# Side-chain substitutions in a minibinder against a nuclear transport factor 2 family protein

The target is a nuclear transport factor 2 family protein from Mucilaginibacter sp. 21P. The site combines a helical surface with the strands beside it, and is approached by a 66-residue minibinder.

Target sequence: MEYNTGTTSTKEVIKDFYNALASRNTKMIAGIFATNIDWLIPGDQALAPWLGYRSTPEEVKDFFDMLLDNIESKAFEIEHLITDGDFGVVTGKFVSTMLATGKDYSSPFSAHFRIEDGLIVYYRFLEDSYALVKALTPDQQ

Starting binder: GFPLAVDDDGNLYVYMSDYDRADELTEDDVREQFEARGIDPDDVDVAAAWRKALAALRRMRRILRQ

The two are predicted to dock like this:
């Protein structure tokens, strides 16, 4: 891996991403992304400022640094990794605590990747955005 | 204990970083996690939850191991 080829398979790049994610090393995670990235995680950016579009590895690192500052991950399971050519999809589920409210949030997810030259050039993360809003909203009206 | 989570609906979750530790997970670990969430483990099928957690860890090992 290291420096041997520029032909790392789609599946291998996605595995590298999740192993880096498990290490919580945000610089390592960001290094798996290309210099120009089509990234989107949709949702309410006013409540969750880490959501939205990002375009560079520095912005990707900032996303993950922001997650570490705002969310305590309690569990994260991968159920499927499916690839077709340069495109891959990972499905699973997770539980996180929103530090701002102390409320737990569990959700299924799908993560979508396109790989070019051994790097991630396209990323989508889809989750239960209604549950996220509820978890970020204090109980008192 | 073995790190696991239980959500408000009683669903049990594992963490992907533990995929190589499947053989360390016991029914007592699962029981402890239900207790930690305030769920009486006698009110759930702990053995089934344990087998499901093992399957999840083994699946992630297959998916993530180089």
């Amino acid at each position: 891996m290291e420096y041997n080829t520029g032909t790392t398979s789609t599946k291998e790049v996605i595995k590298d991403f999740y192993n880096a994610l498990a290490s919580r090393n945000t610089k390592m995670i960001a290094g798996i992304f290309a210099t120009n990235i089509d990234w989107l995680i949709p949702g309410d950016q006013a409540l969750a400022p880490w959501l939205g579009y990002r375009s560079t590895p520095e912005e990707v690192k900032d996303f993950f640094d922001m997650l570490l500052d705002n969310i305590e991950s309690k569990a994260f399971e991968i159920e499927h990794l499916i690839t077709d050519g340069d495109f891959g999809v990972v499905t699973g589920k997770f539980v996180s605590t929103m530090l701002a409210t102390g409320k737990d949030y569990s959700s299924p997810f799908s993560a979508h990747f396109r790989i070019e030259d051994g790097l991630i050039v396209y990323y989508r993360f889809l989750e239960d955005s209604y549950a996220l809003v509820k978890a970020l909203t204090p109980d008192q009206q | 204990g073995f790190p696991l989570a239980v959500d408000d609906d009683g669903n049990l979750y594992v963490y992907m970083s533990d995929y190589d530790r499947a053989d360390e997970l016991t029914e007592d670990d699962v029981r402890e996690q239900f207790e930690a969430r305030g769920i009486d483990p006698d009110d759930v099928d702990v053995a089934a939850a344990w087998r499901k957690a093992l399957a999840a860890l083994r699946r992630m090992r297959r998916i993530l191991r180089q």

All structures and binding effects described here are computed rather than measured. Each variant is made from, and compared with, the best design so far.

## A56→P and R59→Q

The predicted effect of A56→P with R59→Q is strongly negative. In the binder's second helix, A56 grazes target E77, while R59 lies against target E79 and hydrogen-bonds to its backbone. The variant has no reliable pose. Proline may disrupt the helix, and glutamine lacks arginine's reach and charge.

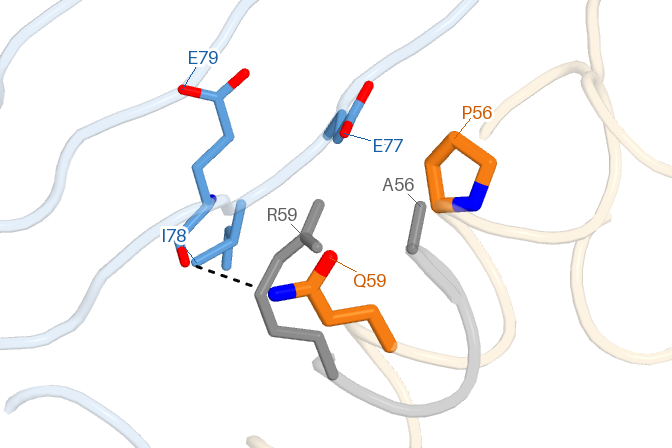
R59→Q and A56→P near target E77, I78 and E79, with old side chains in gray, new ones in orange and target residues in blue. These views use one predicted model apiece and draw its polar contacts as dashes; the description keeps to bonds found in a majority of the models.

## M16→V and Q66→G

Combining M16→V and Q66→G has a negative predicted effect. Binder loop residue M16 nestles among target Y18, L21, A22, F76 and I78. Valine keeps the backbone hydrogen bond to F76 but touches only F76 and I78, apparently too short to reach the target helix. At the binder's C-terminus, glycine gives up the hydrogen bond to target D16.

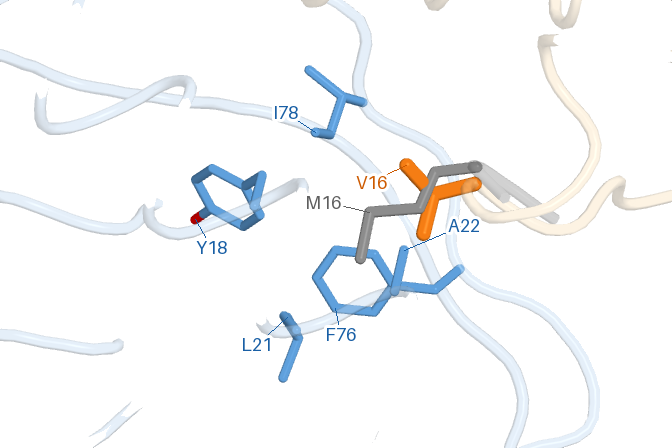
M16→V beside target Y18, L21, A22, F76 and I78.

## A5→D and Y13→D

For A5→D with Y13→D, the prediction is negative. On the binder's first strand, position 5 loses contact with target K74. On the second, Y13 covers target A75, K93, F94 and V95, whereas aspartate reaches only A75. A small, charged group is probably a poor replacement for a ring on this partly nonpolar surface.

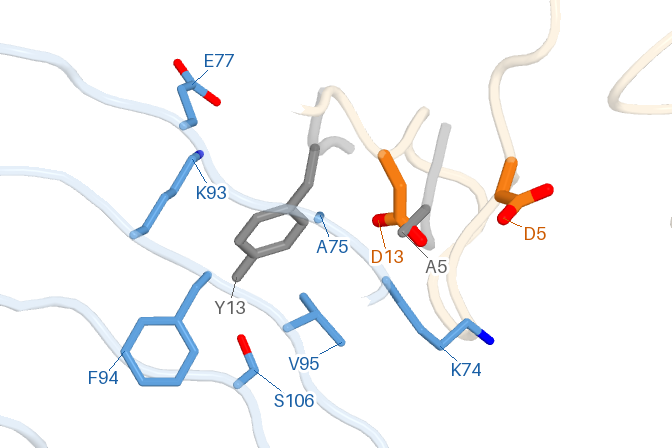
Y13→D and A5→D with target K74, A75, K93, F94 and V95.

## M16→R and R37→A

M16→R and R37→A together are predicted to have a negative effect. Arginine at position 16 still touches target Y18, A22 and F76 and hydrogen-bonds to the Y18 backbone, but brings charge into a hydrophobic patch. In the binder's first helix, alanine removes both a salt bridge to target D104 and a like-charge encounter with target K74. Either substitution could be responsible.

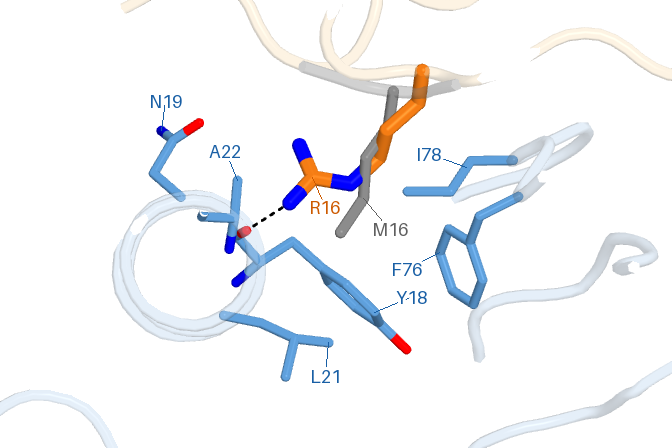
M16→R among target Y18, N19, L21, A22, F76 and I78.

## L12→E and R59→W

A large negative effect is predicted for L12→E with R59→W. Binder L12, in the second strand, only brushes target E77 and K93, and the variant cannot be placed with confidence. Glutamate might repel E77 or unsettle the binder's fold, while tryptophan offers bulk without positive charge beside target E79.

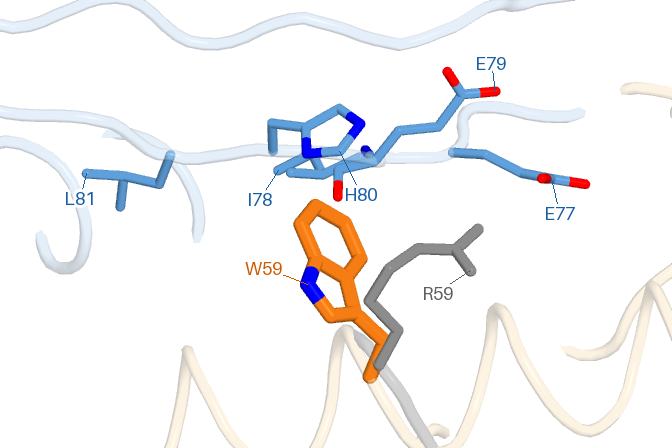
R59→W laid onto the earlier design's pose, near target E77, I78, E79, H80 and L81.

## D7→V and R59→L

With D7→V and R59→L, the predicted effect is sharply negative, and no dependable pose emerges. Neither nonpolar side chain can reproduce the original hydrogen bonds, from D7 in the binder's first strand to target S106 and from R59 to target E79. Repeated loss of the pose suggests that R59 matters, although it is never changed alone.

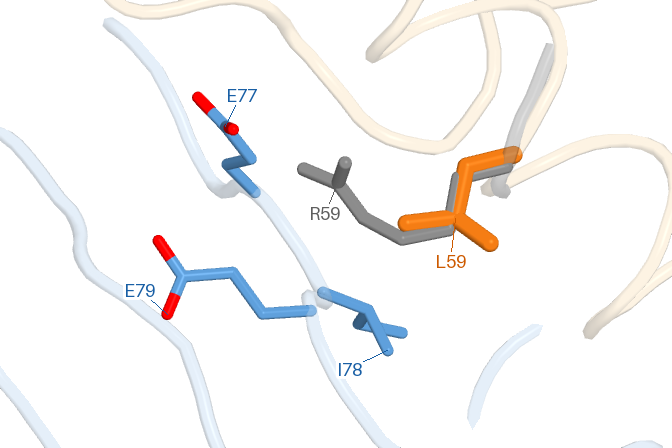
R59→L beside target E77, I78 and E79.

## Y13→E and Q66→R

The pair Y13→E and Q66→R gives a negative predicted effect. Glutamate retains contact with target A75 and V95 but not K93 or F94, and binder V14 loses its backbone hydrogen bond to target E77. R66 turns the hydrogen bond with target D16 into a salt bridge, which seemingly cannot make up for the missing ring.

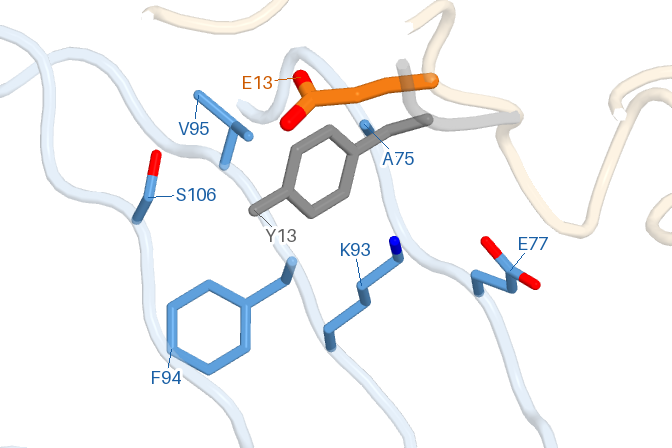
Y13→E near target A75, E77, K93, F94, V95 and S106.

## V14→A and R37→F

Introducing V14→A and R37→F is negative in its predicted effect. Alanine in the binder loop preserves valine's backbone hydrogen bonds to target F76 and E77, along with its packing against E77. Phenylalanine merely skims target K74 and cannot pair with target D104. The lost salt bridge is the more visible explanation, though alanine's smaller size may contribute.

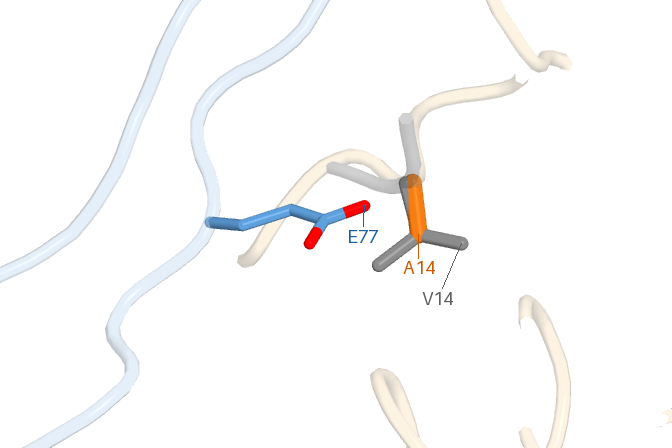
V14→A beside target E77.

## Y19→F and I63→N

The computed effect of Y19→F with I63→N is markedly negative. Binder loop residue Y19 hydrogen-bonds to target N19, and I63, in the second helix, rests on target I78 and L81. The variant's pose is uncertain. Removing the hydroxyl and putting an amide against nonpolar side chains are both plausible causes.

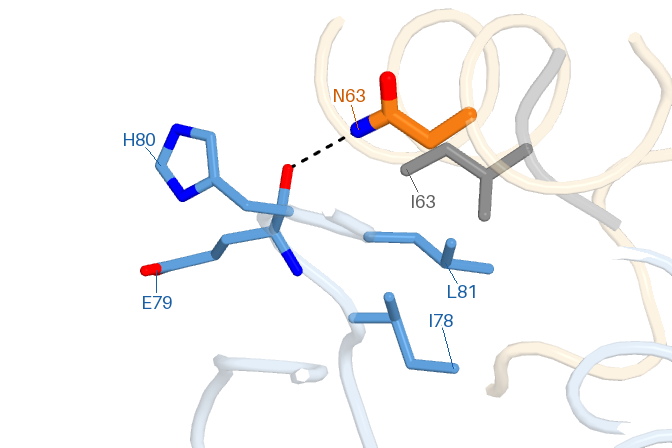
I63→N near target I78, E79, H80 and L81.

## V14→K and M60→F

V14→K with M60→F produces a large negative predicted effect. Binder V14 sits against target E77, and M60, in the second helix, against E77 and I78. No trustworthy pose remains. Although lysine complements glutamate's charge, a long side chain and a rigid ring may crowd this close approach to the target strand.

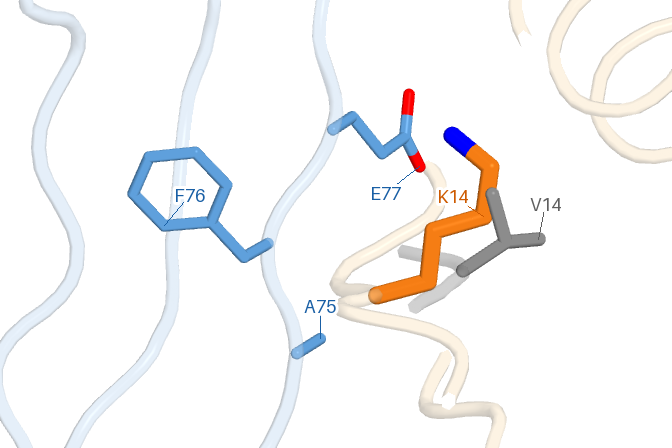
V14→K laid onto the earlier design's pose, beside target A75, F76 and E77.

## L12→Q and Y19→D

For L12→Q and Y19→D, the predicted effect is strongly negative, again without a credible pose. Aspartate may be too short to replace tyrosine's hydrogen bond to target N19. Since binder L12 hardly meets the target, any harm from glutamine might come through the binder's own packing.

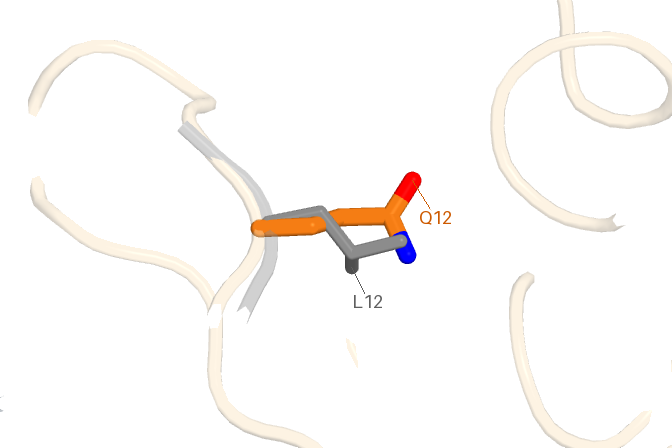
L12→Q, with no target residue close enough to be drawn.

## I63→R and Q66→L

Pairing I63→R with Q66→L has a heavily negative predicted effect. Arginine brings charge to the position facing target I78 and L81, and leucine's side chain cannot hydrogen-bond to target D16. The pose becomes unreliable, as with asparagine at position 63, consistent with a preference for a nonpolar residue there.

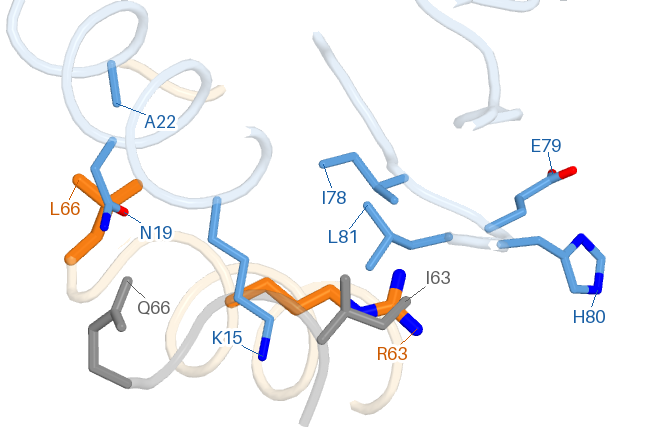
I63→R and Q66→L with target K15, N19, A22, I78, H80 and L81.

## Y13→F and L64→S

Y13→F and L64→S carry a large negative predicted effect. Phenylalanine retains the ring that covers target K93, F94 and V95. Serine strips most of the side chain from L64, which leans on target I78 from the binder's second helix. That change is the more drastic, but without a well-defined pose a role for the tyrosine hydroxyl remains possible.

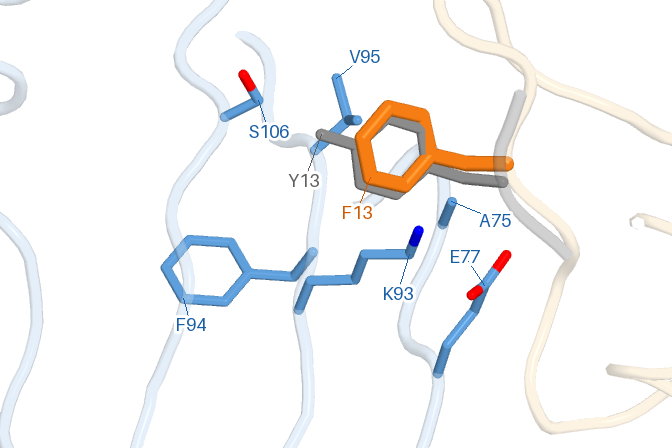
Y13→F near target A75, E77, K93, F94, V95 and S106.

## Y15→D and M16→L

The predicted effect of Y15→D with M16→L is strongly positive, and both substitutions are carried forward. In the binder loop, Y15 lies on target A75 and F76; aspartate keeps the A75 contact and hydrogen-bonds to the F76 backbone. Leucine retains target Y18, A22 and the packing and backbone bond with F76, but leaves L21 and I78. Binder V14 loses its backbone bond to F76, and binder Y13 its contact with A75.

The gain therefore does not seem to come from more extensive contact. Aspartate may secure the edge of the target strand, while leucine fills the hydrophobic patch with less flexibility than methionine. Their contributions cannot be separated.

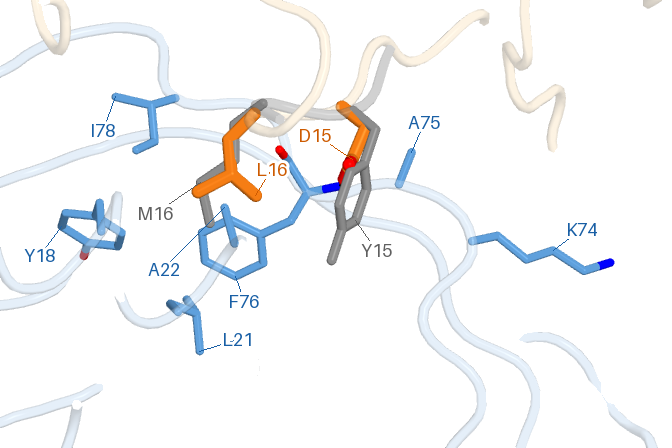
M16→L and Y15→D with target Y18, L21, A22, A75, F76 and I78.

## L64→W and M60→I

Against the new best design so far, M60→I with L64→W is strongly negative in predicted effect. Both original side chains meet target I78, and the variant has no convincing pose. Tryptophan may be too large, and branched isoleucine may not follow methionine's path. Hydrophobicity alone appears insufficient here.

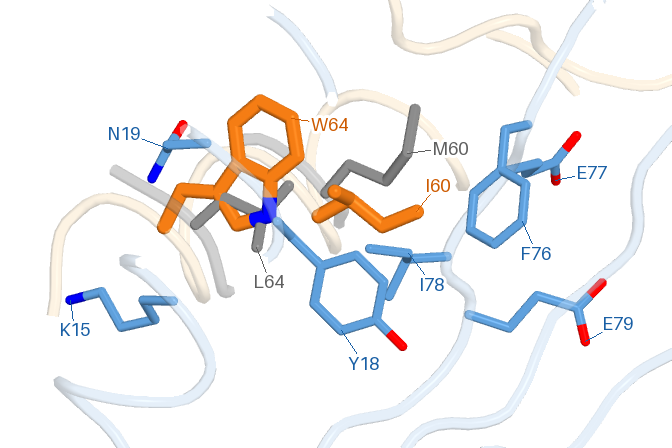
L64→W and M60→I laid onto the earlier design's pose, near target K15, Y18, N19, F76, E77 and I78.

## L16→A and Y19→L

A negative effect is predicted for L16→A with Y19→L. Alanine keeps the backbone bond to target F76 but loses the packing on Y18, A22 and F76, presumably leaving that patch unfilled. L19 makes no steady target contact. Binder R65 now hydrogen-bonds to target N19 in tyrosine's stead, apparently without compensating.

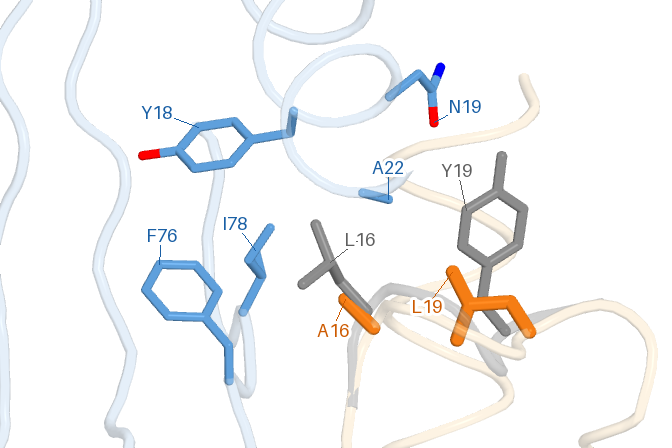
L16→A and Y19→L near target Y18, N19, A22, F76 and I78.

## Q33→A and I39→V

With Q33→A and I39→V, the predicted effect is positive, and both are retained. Position 33 lies in the binder's first helix and position 39 in the following loop. Neither steadily touches the target before or after, so contacts do not explain the gain. Alanine's preference for helices could help the binder's fold.

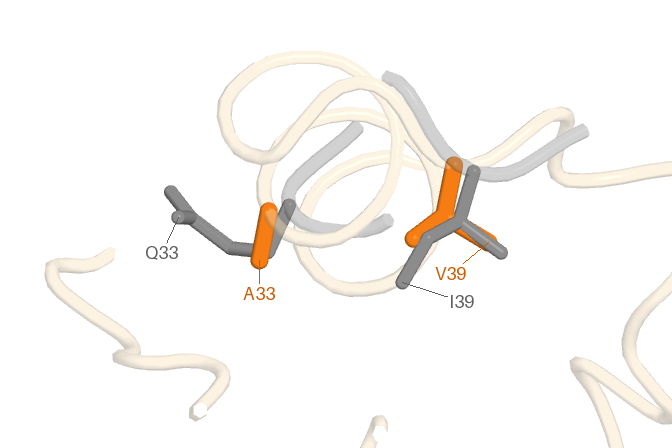
Q33→A and I39→V, with no target residue close enough to be drawn.

## P3→N and L4→I

P3→N and L4→I have a positive predicted effect and are both kept. Near the binder's N-terminus, asparagine lightly touches target K74 and A75, where proline had no steady contact. Position 4 stays off the interface, though isoleucine may suit its strand better. Binder A5 gains packing on target V95 while binder D7 loses its contacts with target S106, suggesting a small repositioning of the strand.

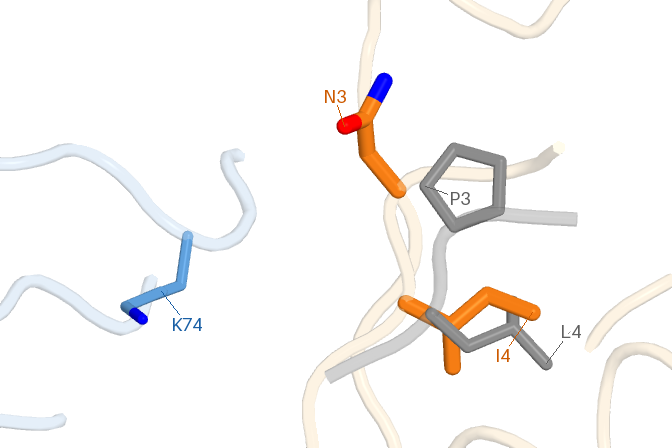
P3→N and L4→I near target K74.

## The resulting design

The best design overall carries P3→N, L4→I, Y15→D, M16→L, Q33→A and I39→V. Its predicted improvement over the starting binder is large, and its interface is modelled with confidence.

Final binder: GFNIAVDDDGNLYVDLSDYDRADELTEDDVREAFEARGVDPDDVDVAAAWRKALAALRRMRRILRQ

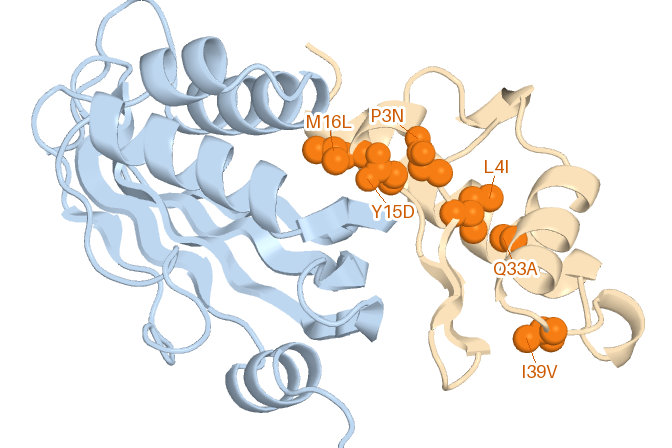
The whole final complex, with the target in pale blue, the binder in pale orange and side chains that differ from the start as orange spheres.

## What the target asks of a binder

Because substitutions come in pairs, preferences at single positions are inferences. The predictions favor a binder loop that hydrogen-bonds along target F76 and E77, with valine at position 14, aspartate at 15 and leucine at 16. Position 16 appears to need a nonpolar side chain long enough to reach target Y18 and A22; variants with alanine, valine or arginine fare worse. Binder Y13 supplies a ring over target K93, F94 and V95, where acidic replacements are disfavored.

On the second helix, the predictions favor keeping binder M60, I63 and L64 around target I78, and avoiding polar or much bulkier replacements, or proline at position 56. Around these nonpolar contacts, they favor binder R59 beside target E79, R37 paired with target D104, Y19 bonded to target N19 and Q66 bonded to target D16. Positions outside the interface also deserve attention: variants that replace binder L12 with a polar residue lose their pose, whereas modest changes at positions 3, 4, 33 and 39 accompany gains in predicted binding.